The starting design is a 118-residue nanobody set against a DUF3906 domain-containing protein from Bacillaceae.

Target sequence: MNTYRIQMNCGQIAYLCDFFSQYEDEQIQTVLLSANRVQAVFEAKTPLDIEEAVKHLKQVFQLSKFGPGLYFTIKNM

Starting nanobody: EVQLQASGGGLVQPGGSLRLSCAASGITISGYPMSWYRQAPGKQREVVATIYNGDITLYQDSVEGRFTISRDMAKNTVYLQMNSLKPEDTAVYFCNALRYTRGPIEYWGQGTQVTVSS

The two are predicted to dock like this:
């Protein structure tokens, strides 16, 4: 089990905060640590390595009803 | 059964203040992003303010600096302090809980009317 700090950026950061602030699935759990209008930092707990974890977070958000049409970034801190 | 009971609306003059309350039962508010939405006649419902775990907050631009979202975990209640009220703040205000775990889990409260008029 790994713990990462994940930074997300979006001009409409609220969509990412709403989705990831207390998110959980079979692969990953995220909680919100801080946010401003364009950036948020999350703690991620997962058995995945960092590259797979970032890929997974991008995929689950892009498949949500909010993901299509948003430009956002997700990276390890 | 989950219930979100919004109260505290009323009639107030421009420049006045109101405090809305959303008492939750059936969920613990610390487990959910909690939001206030509003809907004016003939308009779509819009998010006004959201409070996340750790008391992190985000506001709609038009209310930032005038409205404050907060919560009391012992009372399982979310508040919206509304200062410097304007006629354009007139709407029905709704409390919302929304969390994503293998899909969205969302609950809505009944609305409370806020009317800002001379």
């Amino acid at each position: 089990m790994n713990t990462y700090r994940i930074q997300m950026n979006c001009g409409q950061i609220a969509y990412l905060c709403d989705f990831f602030s207390q998110y959980e699935d079979e692969q990953i759990q995220t909680v919100l640590l801080s946010a401003n209008r364009v950036q948020a930092v999350f703690e991620a707990k997962t058995p995945l390595d960092i590259e797979e974890a970032v890929k997974h977070l991008k995929q689950v958000f892009q498949l949500s009803k909010f993901g299509p049409g948003l430009y956002f970034t997700i990276k390890n801190m | 059964e989950v219930q979100l009971q919004a109260s505290g609306g009323g009639l107030v003059q421009p420049g006045g203040s109101l405090r809305l309350s959303c008492a939750a039962s059936g969920i613990t508010i610390s487990g959910y992003p909690m939001s206030w939405y509003r809907q004016a006649p003939g308009k779509q419902r819009e998010v006004v303010a959201t409070i996340y775990n750790g008391d992190i907050t985000l506001y709609q631009d038009s209310v930032e600096g005038r409205f404050t979202i907060s919560r009391d975990m012992a009372k399982n209640t979310v508040y919206l302090q509304m200062n410097s009220l304007k006629p354009e703040d007139t709407a029905v205000y709704f409390c919302n809980a929304l969390r994503y775990t293998r899909g969205p889990i969302e609950y809505w409260g009944q609305g409370t009317q806020v009317t800002v008029s001379s």

All structures and binding outcomes here are computed, not measured. Numbering is sequential along each chain and follows no antibody scheme.

In CDR2, binder Y52 lies against target C17, S21 and L32 and hydrogen-bonds to target D18, while binder I56 and L58 cover neighbouring parts of the same strand and helix. CDR1 meets target Q22, CDR3 reaches from target D18 to D25, and framework D61 forms a salt bridge with target R37. Each step mutates the reference, meaning the best binder so far.

Step 1 combines S30K and L98K. The S30 backbone hydrogen-bonds to target Q22, while L98 has no stable partner. The pair probably improves binding, according to the prediction, and the variant becomes the reference. K30 only grazes target Q22, and K98 target D18. Added positive charge may suit this acidic site, but neither lysine can be credited alone.

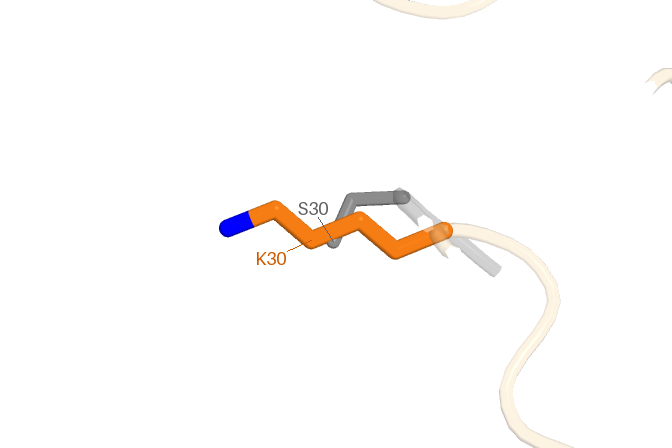
S30K, with no target residue near enough to draw; close-ups show old side chains in gray, new ones in orange and target residues in blue. Throughout, dashed lines are the polar contacts of just the one model drawn; a bond that most other predictions lack is treated as absent in the text.

Step 2 is T101R. The threonine rests on target E24 and hydrogen-bonds to the backbone of target Q22 and E24. With T101R installed, the binder is predicted to be about equivalent, and the reference stays. Arginine forms a salt bridge with target E24, which may merely offset the threonine's lost hydrogen bonds.

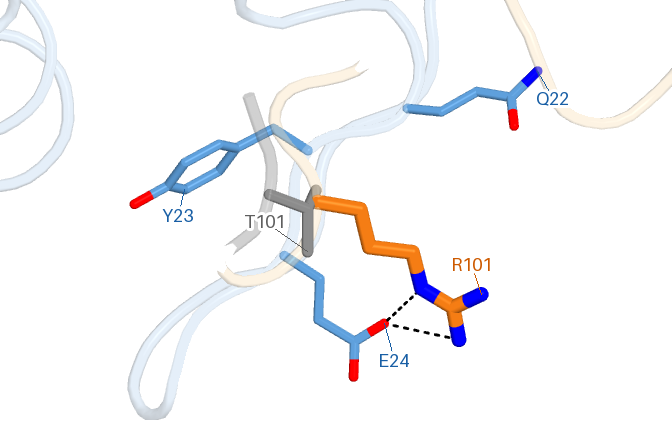
T101R beside target Q22, Y23 and E24.

Step 3 pairs Y52F with L58M. Y52 contacts target C17, D18, S21 and L32, and L58 contacts target A14, C17 and N36. Computationally, the variant binds less well than the reference and is dropped. F52 loses target D18, and M58 loses target N36. The missing tyrosine hydroxyl is a plausible cause, though it is not isolated.

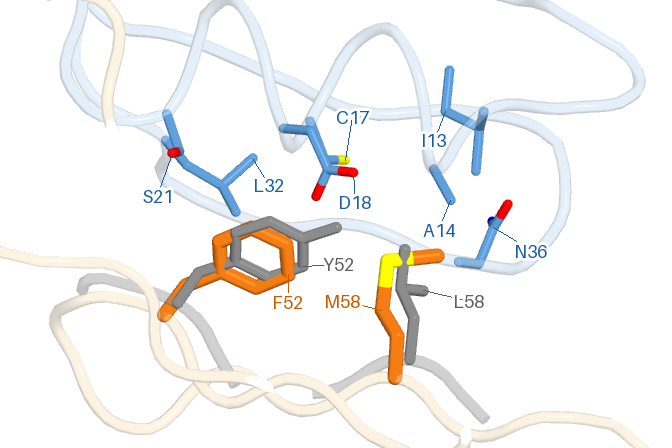
Y52F and L58M with target A14, C17, D18, S21, L32 and N36.

Step 4 introduces Y32R, I56F and L58F. Y32 grazes target Q22, I56 covers target L32 and L33, and L58 meets target A14, C17 and N36. The computed outcome is strongly negative for binding, so the reference stands. F56 shifts to target L33 and S34 and F58 adds target I13, but binder D61 loses its salt bridge. The bulkier rings may displace their neighbours.

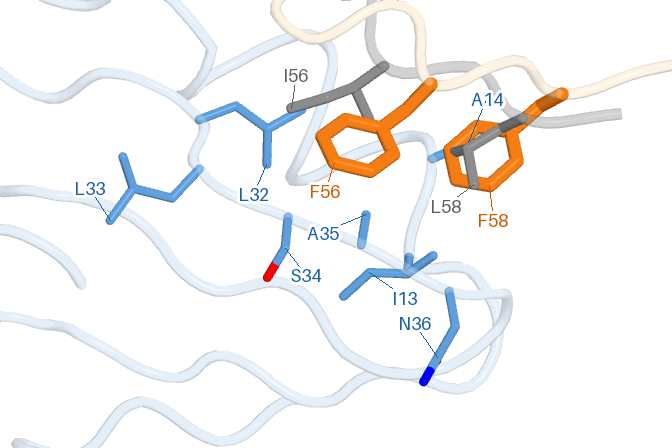
I56F and L58F with target I13, A14 and L32 to N36.

Step 5 makes K30R, I56Q and Y100Q. K30 brushes target Q22, I56 sits on target L32 and L33, and Y100 lies against target D18, F19 and F66. Against the reference, the variant loses heavily on predicted affinity and is discarded. Both glutamines form hydrogen bonds with the target backbone, but packing on target L33, D18 and F66 is reduced. The polar contacts may not repay the lost hydrophobic cover.

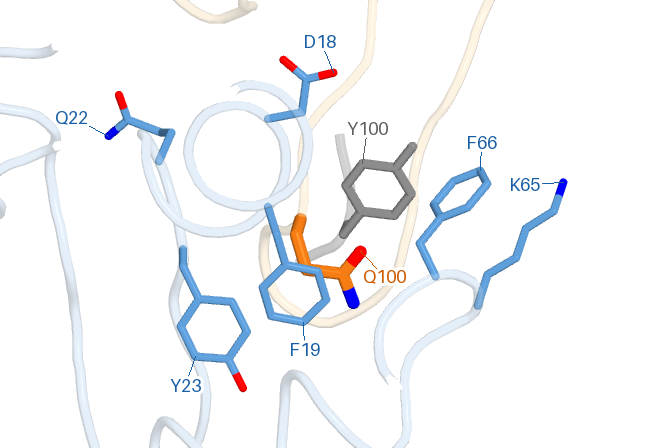
Y100Q with target D18, F19, Y23 and F66.

Step 6 is Y52T alone, replacing the ring that spans target C17, D18, S21 and L32. The prediction is that Y52T severely impairs binding, and it is not kept. The variant cannot be placed reliably on the target. Threonine retains a hydroxyl but is presumably too short to bridge helix and strand.

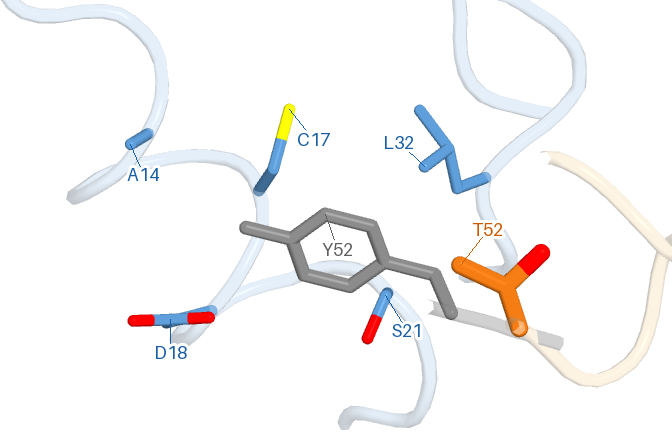
Y52T with target C17, D18, S21 and L32.

Step 7 combines Y32M, K98L and T101H. Y32 and K98 lightly touch target Q22 and D18, respectively, and T101 bonds to the backbone of target Q22 and E24. With these installed, the binder is expected to be inferior, and the reference holds. M32 and L98 find no lasting partner, while H101 hydrogen-bonds to target E24 but not Q22. Losing that bond or the lysine's charge could be responsible.

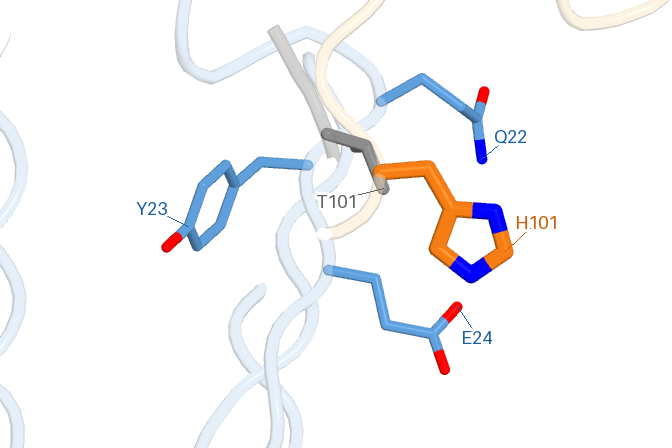
T101H beside target Q22, Y23 and E24.

Step 8 introduces G31F, G54F and Y100N. G31 grazes target Q22, G54 has no stable contact, and Y100 leans on target D18, F19 and F66. Computationally, the variant binds more favorably and becomes the reference. F31 still only grazes target Q22, and F54 skims target V31, L32 and L33. N100 hydrogen-bonds to the backbone of target F19 and contacts target Y23. That bond or the extra hydrophobic cover may help, but their effects are not separated.

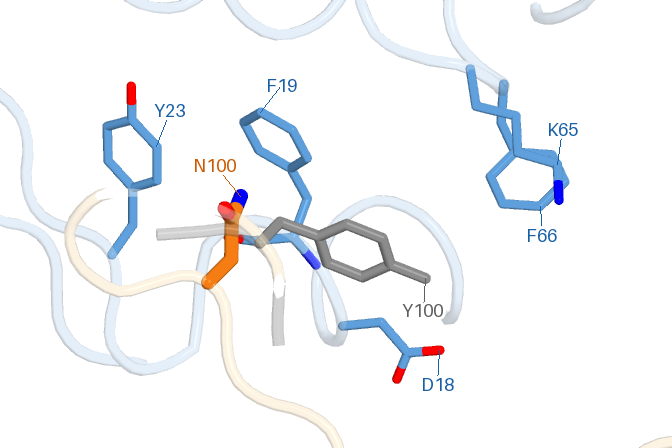
Y100N with target D18, F19, Y23 and F66.

Step 9 is K98G. In the current reference, K98 forms a salt bridge with target D18. The computed effect on binding is negative, and lysine stays. Glycine makes no lasting contact, and binder N100 and R102 lose hydrogen bonds to the target backbone. Removing the charge pair, perhaps with a loosening of CDR3, is the likely cause.

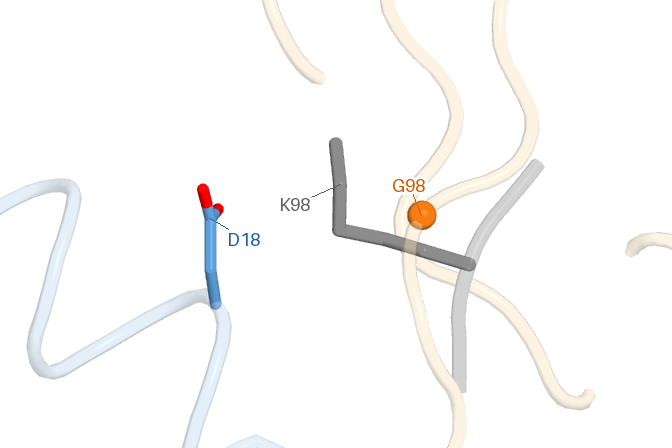
K98G beside target D18.

Step 10 pairs K98R with R102H. K98 forms a salt bridge with target D18, as R102 does with target E24 and E26. Against the reference, the variant loses on modelled affinity and is set aside. R98 preserves its bridge, whereas H102 hydrogen-bonds to target E24 without any charge pairing. This points tentatively to the largely neutral histidine.

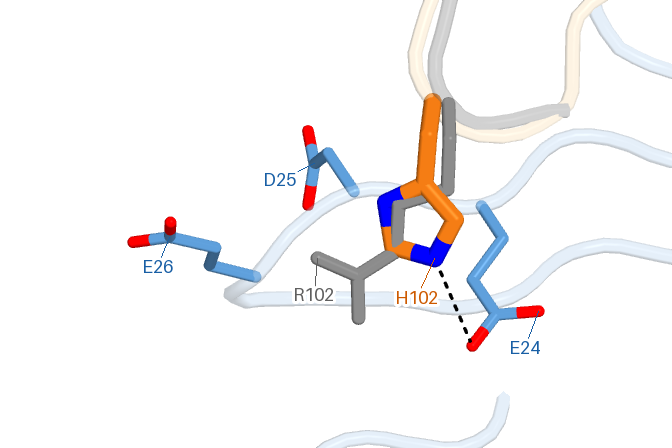
R102H with target E24, D25 and E26.

Step 11 makes F31T, I56T and L58P. F31 brushes target Q22, I56 covers target L32 to S34, and L58 contacts target I13, A14, C17 and N36. Together they are predicted to impair binding greatly and are not retained. No dependable pose emerges. Threonine offers less hydrophobic surface and proline may distort the binder's strand, but there are no contacts to confirm either idea.

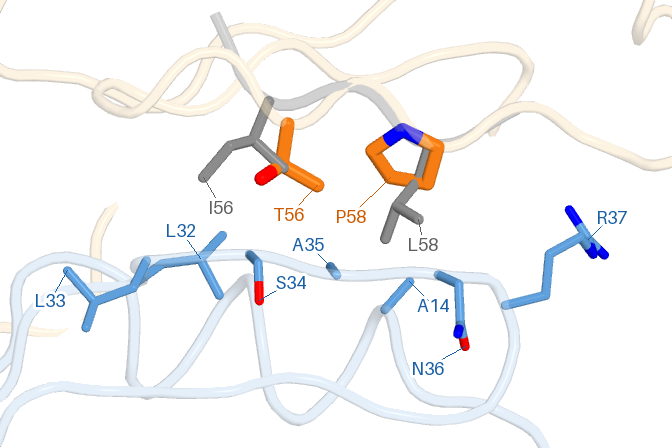
I56T and L58P laid onto the reference pose, with target A14 and L32 to R37.

Step 12 combines Y52D, F54Y and T101S. Y52 hydrogen-bonds to target D18 amid its packing contacts, F54 skims target V31 to L33, and T101 engages target Q22 and E24. With these in place, the binder is expected to prove far inferior, leaving the reference unchanged. Its placement is again uncertain. Aspartate removes the ring and would put a negative charge near target D18, a plausible liability given step 6.

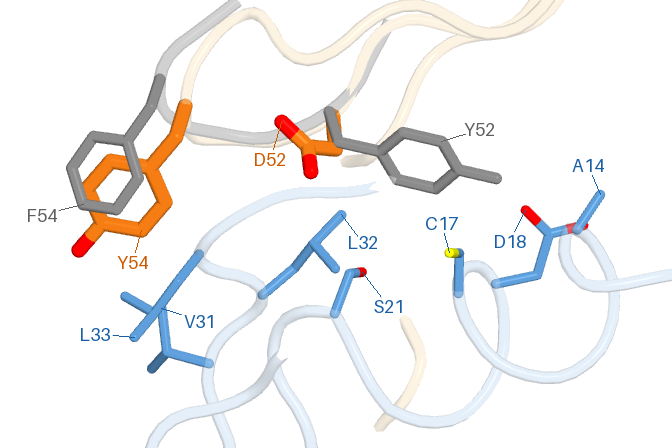
Y52D and F54Y laid onto the reference pose, with target C17, D18, S21 and V31 to L33.

Step 13 is P33L, at a proline in marginal contact with target S21. Computationally, the variant binds comparably to the reference, which is retained. The new leucine reaches target D18 while binder K98 stops packing against it, so one contact may simply replace another.

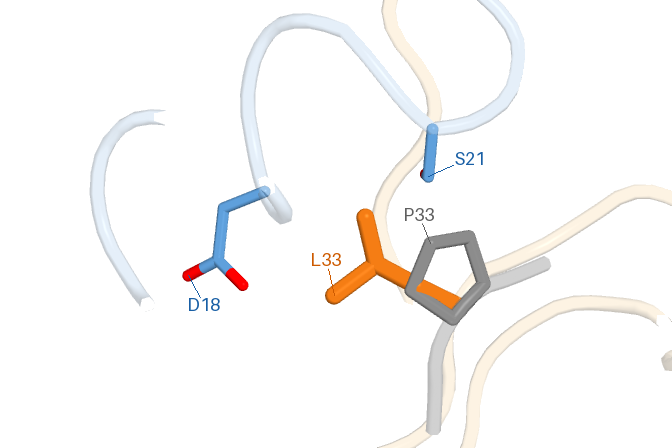
P33L beside target D18 and S21.

Step 14 pairs L58Y with R102Q. L58 sits among target I13, A14, C17 and N36, and R102 pairs with target E24 and E26. The computed result is strongly negative for binding, and neither mutation is kept. Y58 contacts only target A14, and Q102 retains only the backbone hydrogen bond with target E24. A poorly fitting ring and the lost salt bridges could both contribute.

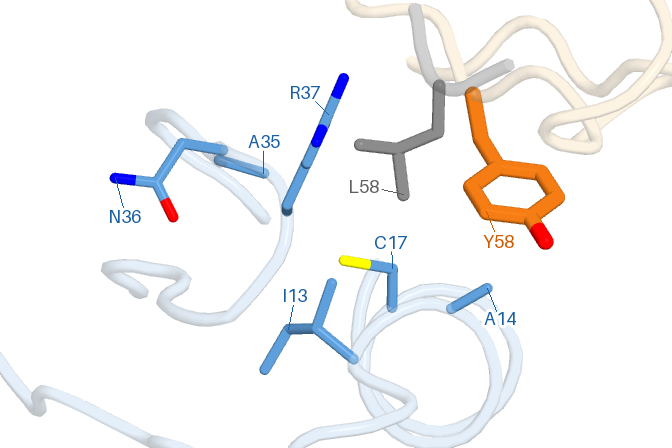
L58Y with target I13, A14, C17 and N36.

Step 15 introduces K98L, N100Y and G103I. K98 pairs with target D18, N100 engages target F19 and Y23, and G103 has no stable partner. Against the reference, the variant loses on predicted affinity and is dropped. Y100 regains target D18 and F66 but lacks the bond to the target F19 backbone, while L98 and I103 make no lasting contact. Binder T101 also disengages. The lost polar contacts offer an explanation consistent with step 9.

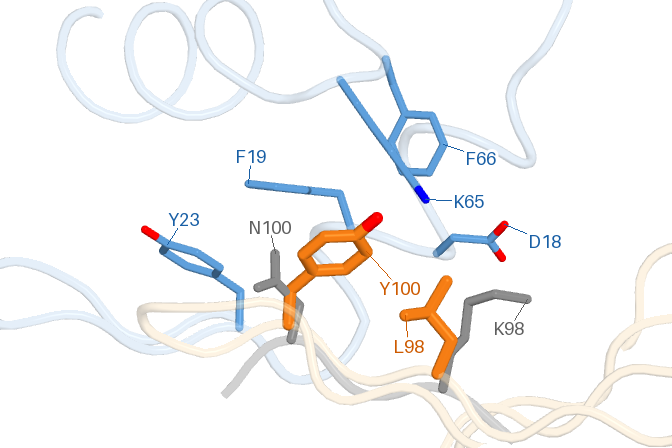
N100Y and K98L with target D18, F19, Y23 and F66.

Step 16 makes Y32A, F54L and N100H. Y32 grazes target Q22, F54 skims target V31 to L33, and N100 bonds to the target F19 backbone. The set is predicted to weaken binding sharply, and the reference remains. A32 has no stable contact, L54 only brushes target L32, and H100 touches target F19 without the hydrogen bond. Binder T101 and R102 also lose bonds to the target backbone, suggesting that CDR3 seats less well.

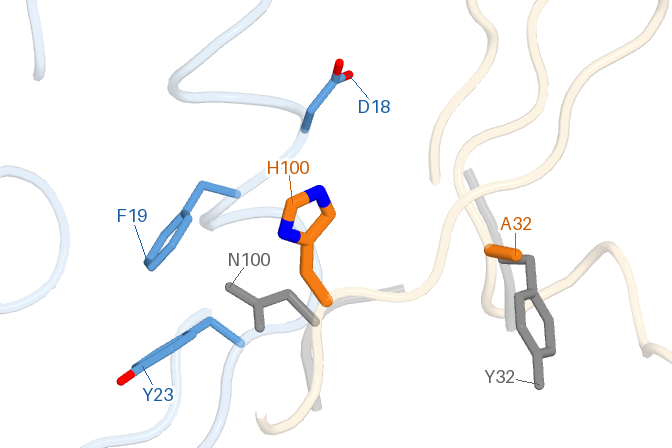
N100H and Y32A with target D18, F19 and Y23.

Step 17 is P33A, again at the proline that just reaches target S21. With P33A installed, the binder is predicted to be superior and becomes the reference. Alanine touches target S21 just as lightly, so its own contacts do not explain the gain. Binder K30 and N53 now engage target Q22, however. A small residue may let the loops settle without crowding binder K98, as leucine appeared to do.

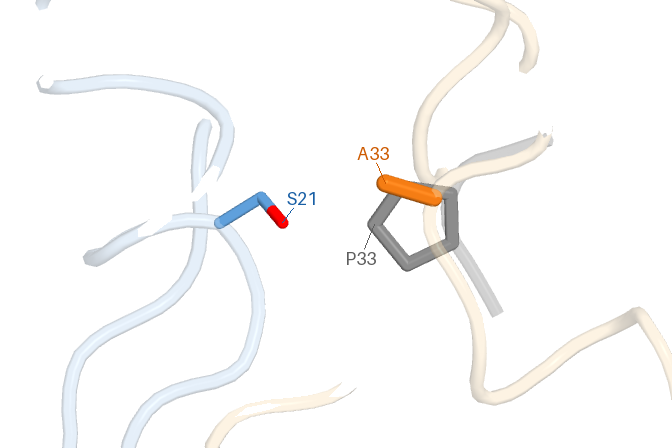
P33A beside target S21.

The best design overall is this variant, which carries S30K, G31F, P33A, G54F, L98K and Y100N. It is predicted to bind far better than the starting design, and its interface is modelled with confidence.

Final nanobody: EVQLQASGGGLVQPGGSLRLSCAASGITIKFYAMSWYRQAPGKQREVVATIYNFDITLYQDSVEGRFTISRDMAKNTVYLQMNSLKPEDTAVYFCNAKRNTRGPIEYWGQGTQVTVSS

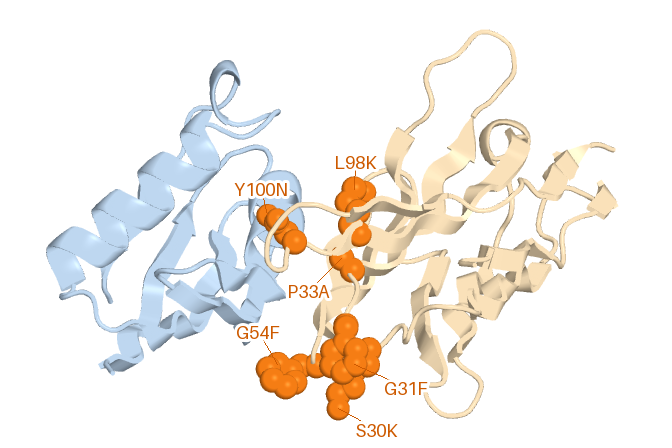
The final complex, with the target in pale blue, the binder in pale orange and side chains that differ from the start as orange spheres.

The predictions favor a binder that covers the target's helix and adjacent strand with closely fitted CDR2 side chains. Binder Y52 has the clearest support, with its ring on target C17, S21 and L32 and a hydrogen bond to target D18. Beside it, medium-sized aliphatic residues appear best: binder I56 on target L32 and L33, and binder L58 among target I13, A14, C17, A35 and N36. Binder F54 extends this cover to target V31, and binder D61 pairs with target R37.

Along the target's acidic stretch, the predictions favor positive charge and hydrogen bonds to the backbone. Binder K98 pairs with target D18 and binder R102 with target E24, while the short polar N100 and T101 bond to the backbone of target F19 and Q22. Alanine is preferred at binder position 33. The changes most clearly to avoid in the binder are shortening Y52 and removing the K98 side chain. Aromatic or polar residues at 56, aromatics or proline at 58, and neutral residues at 102 also look unfavorable, although that evidence comes only from combined mutations.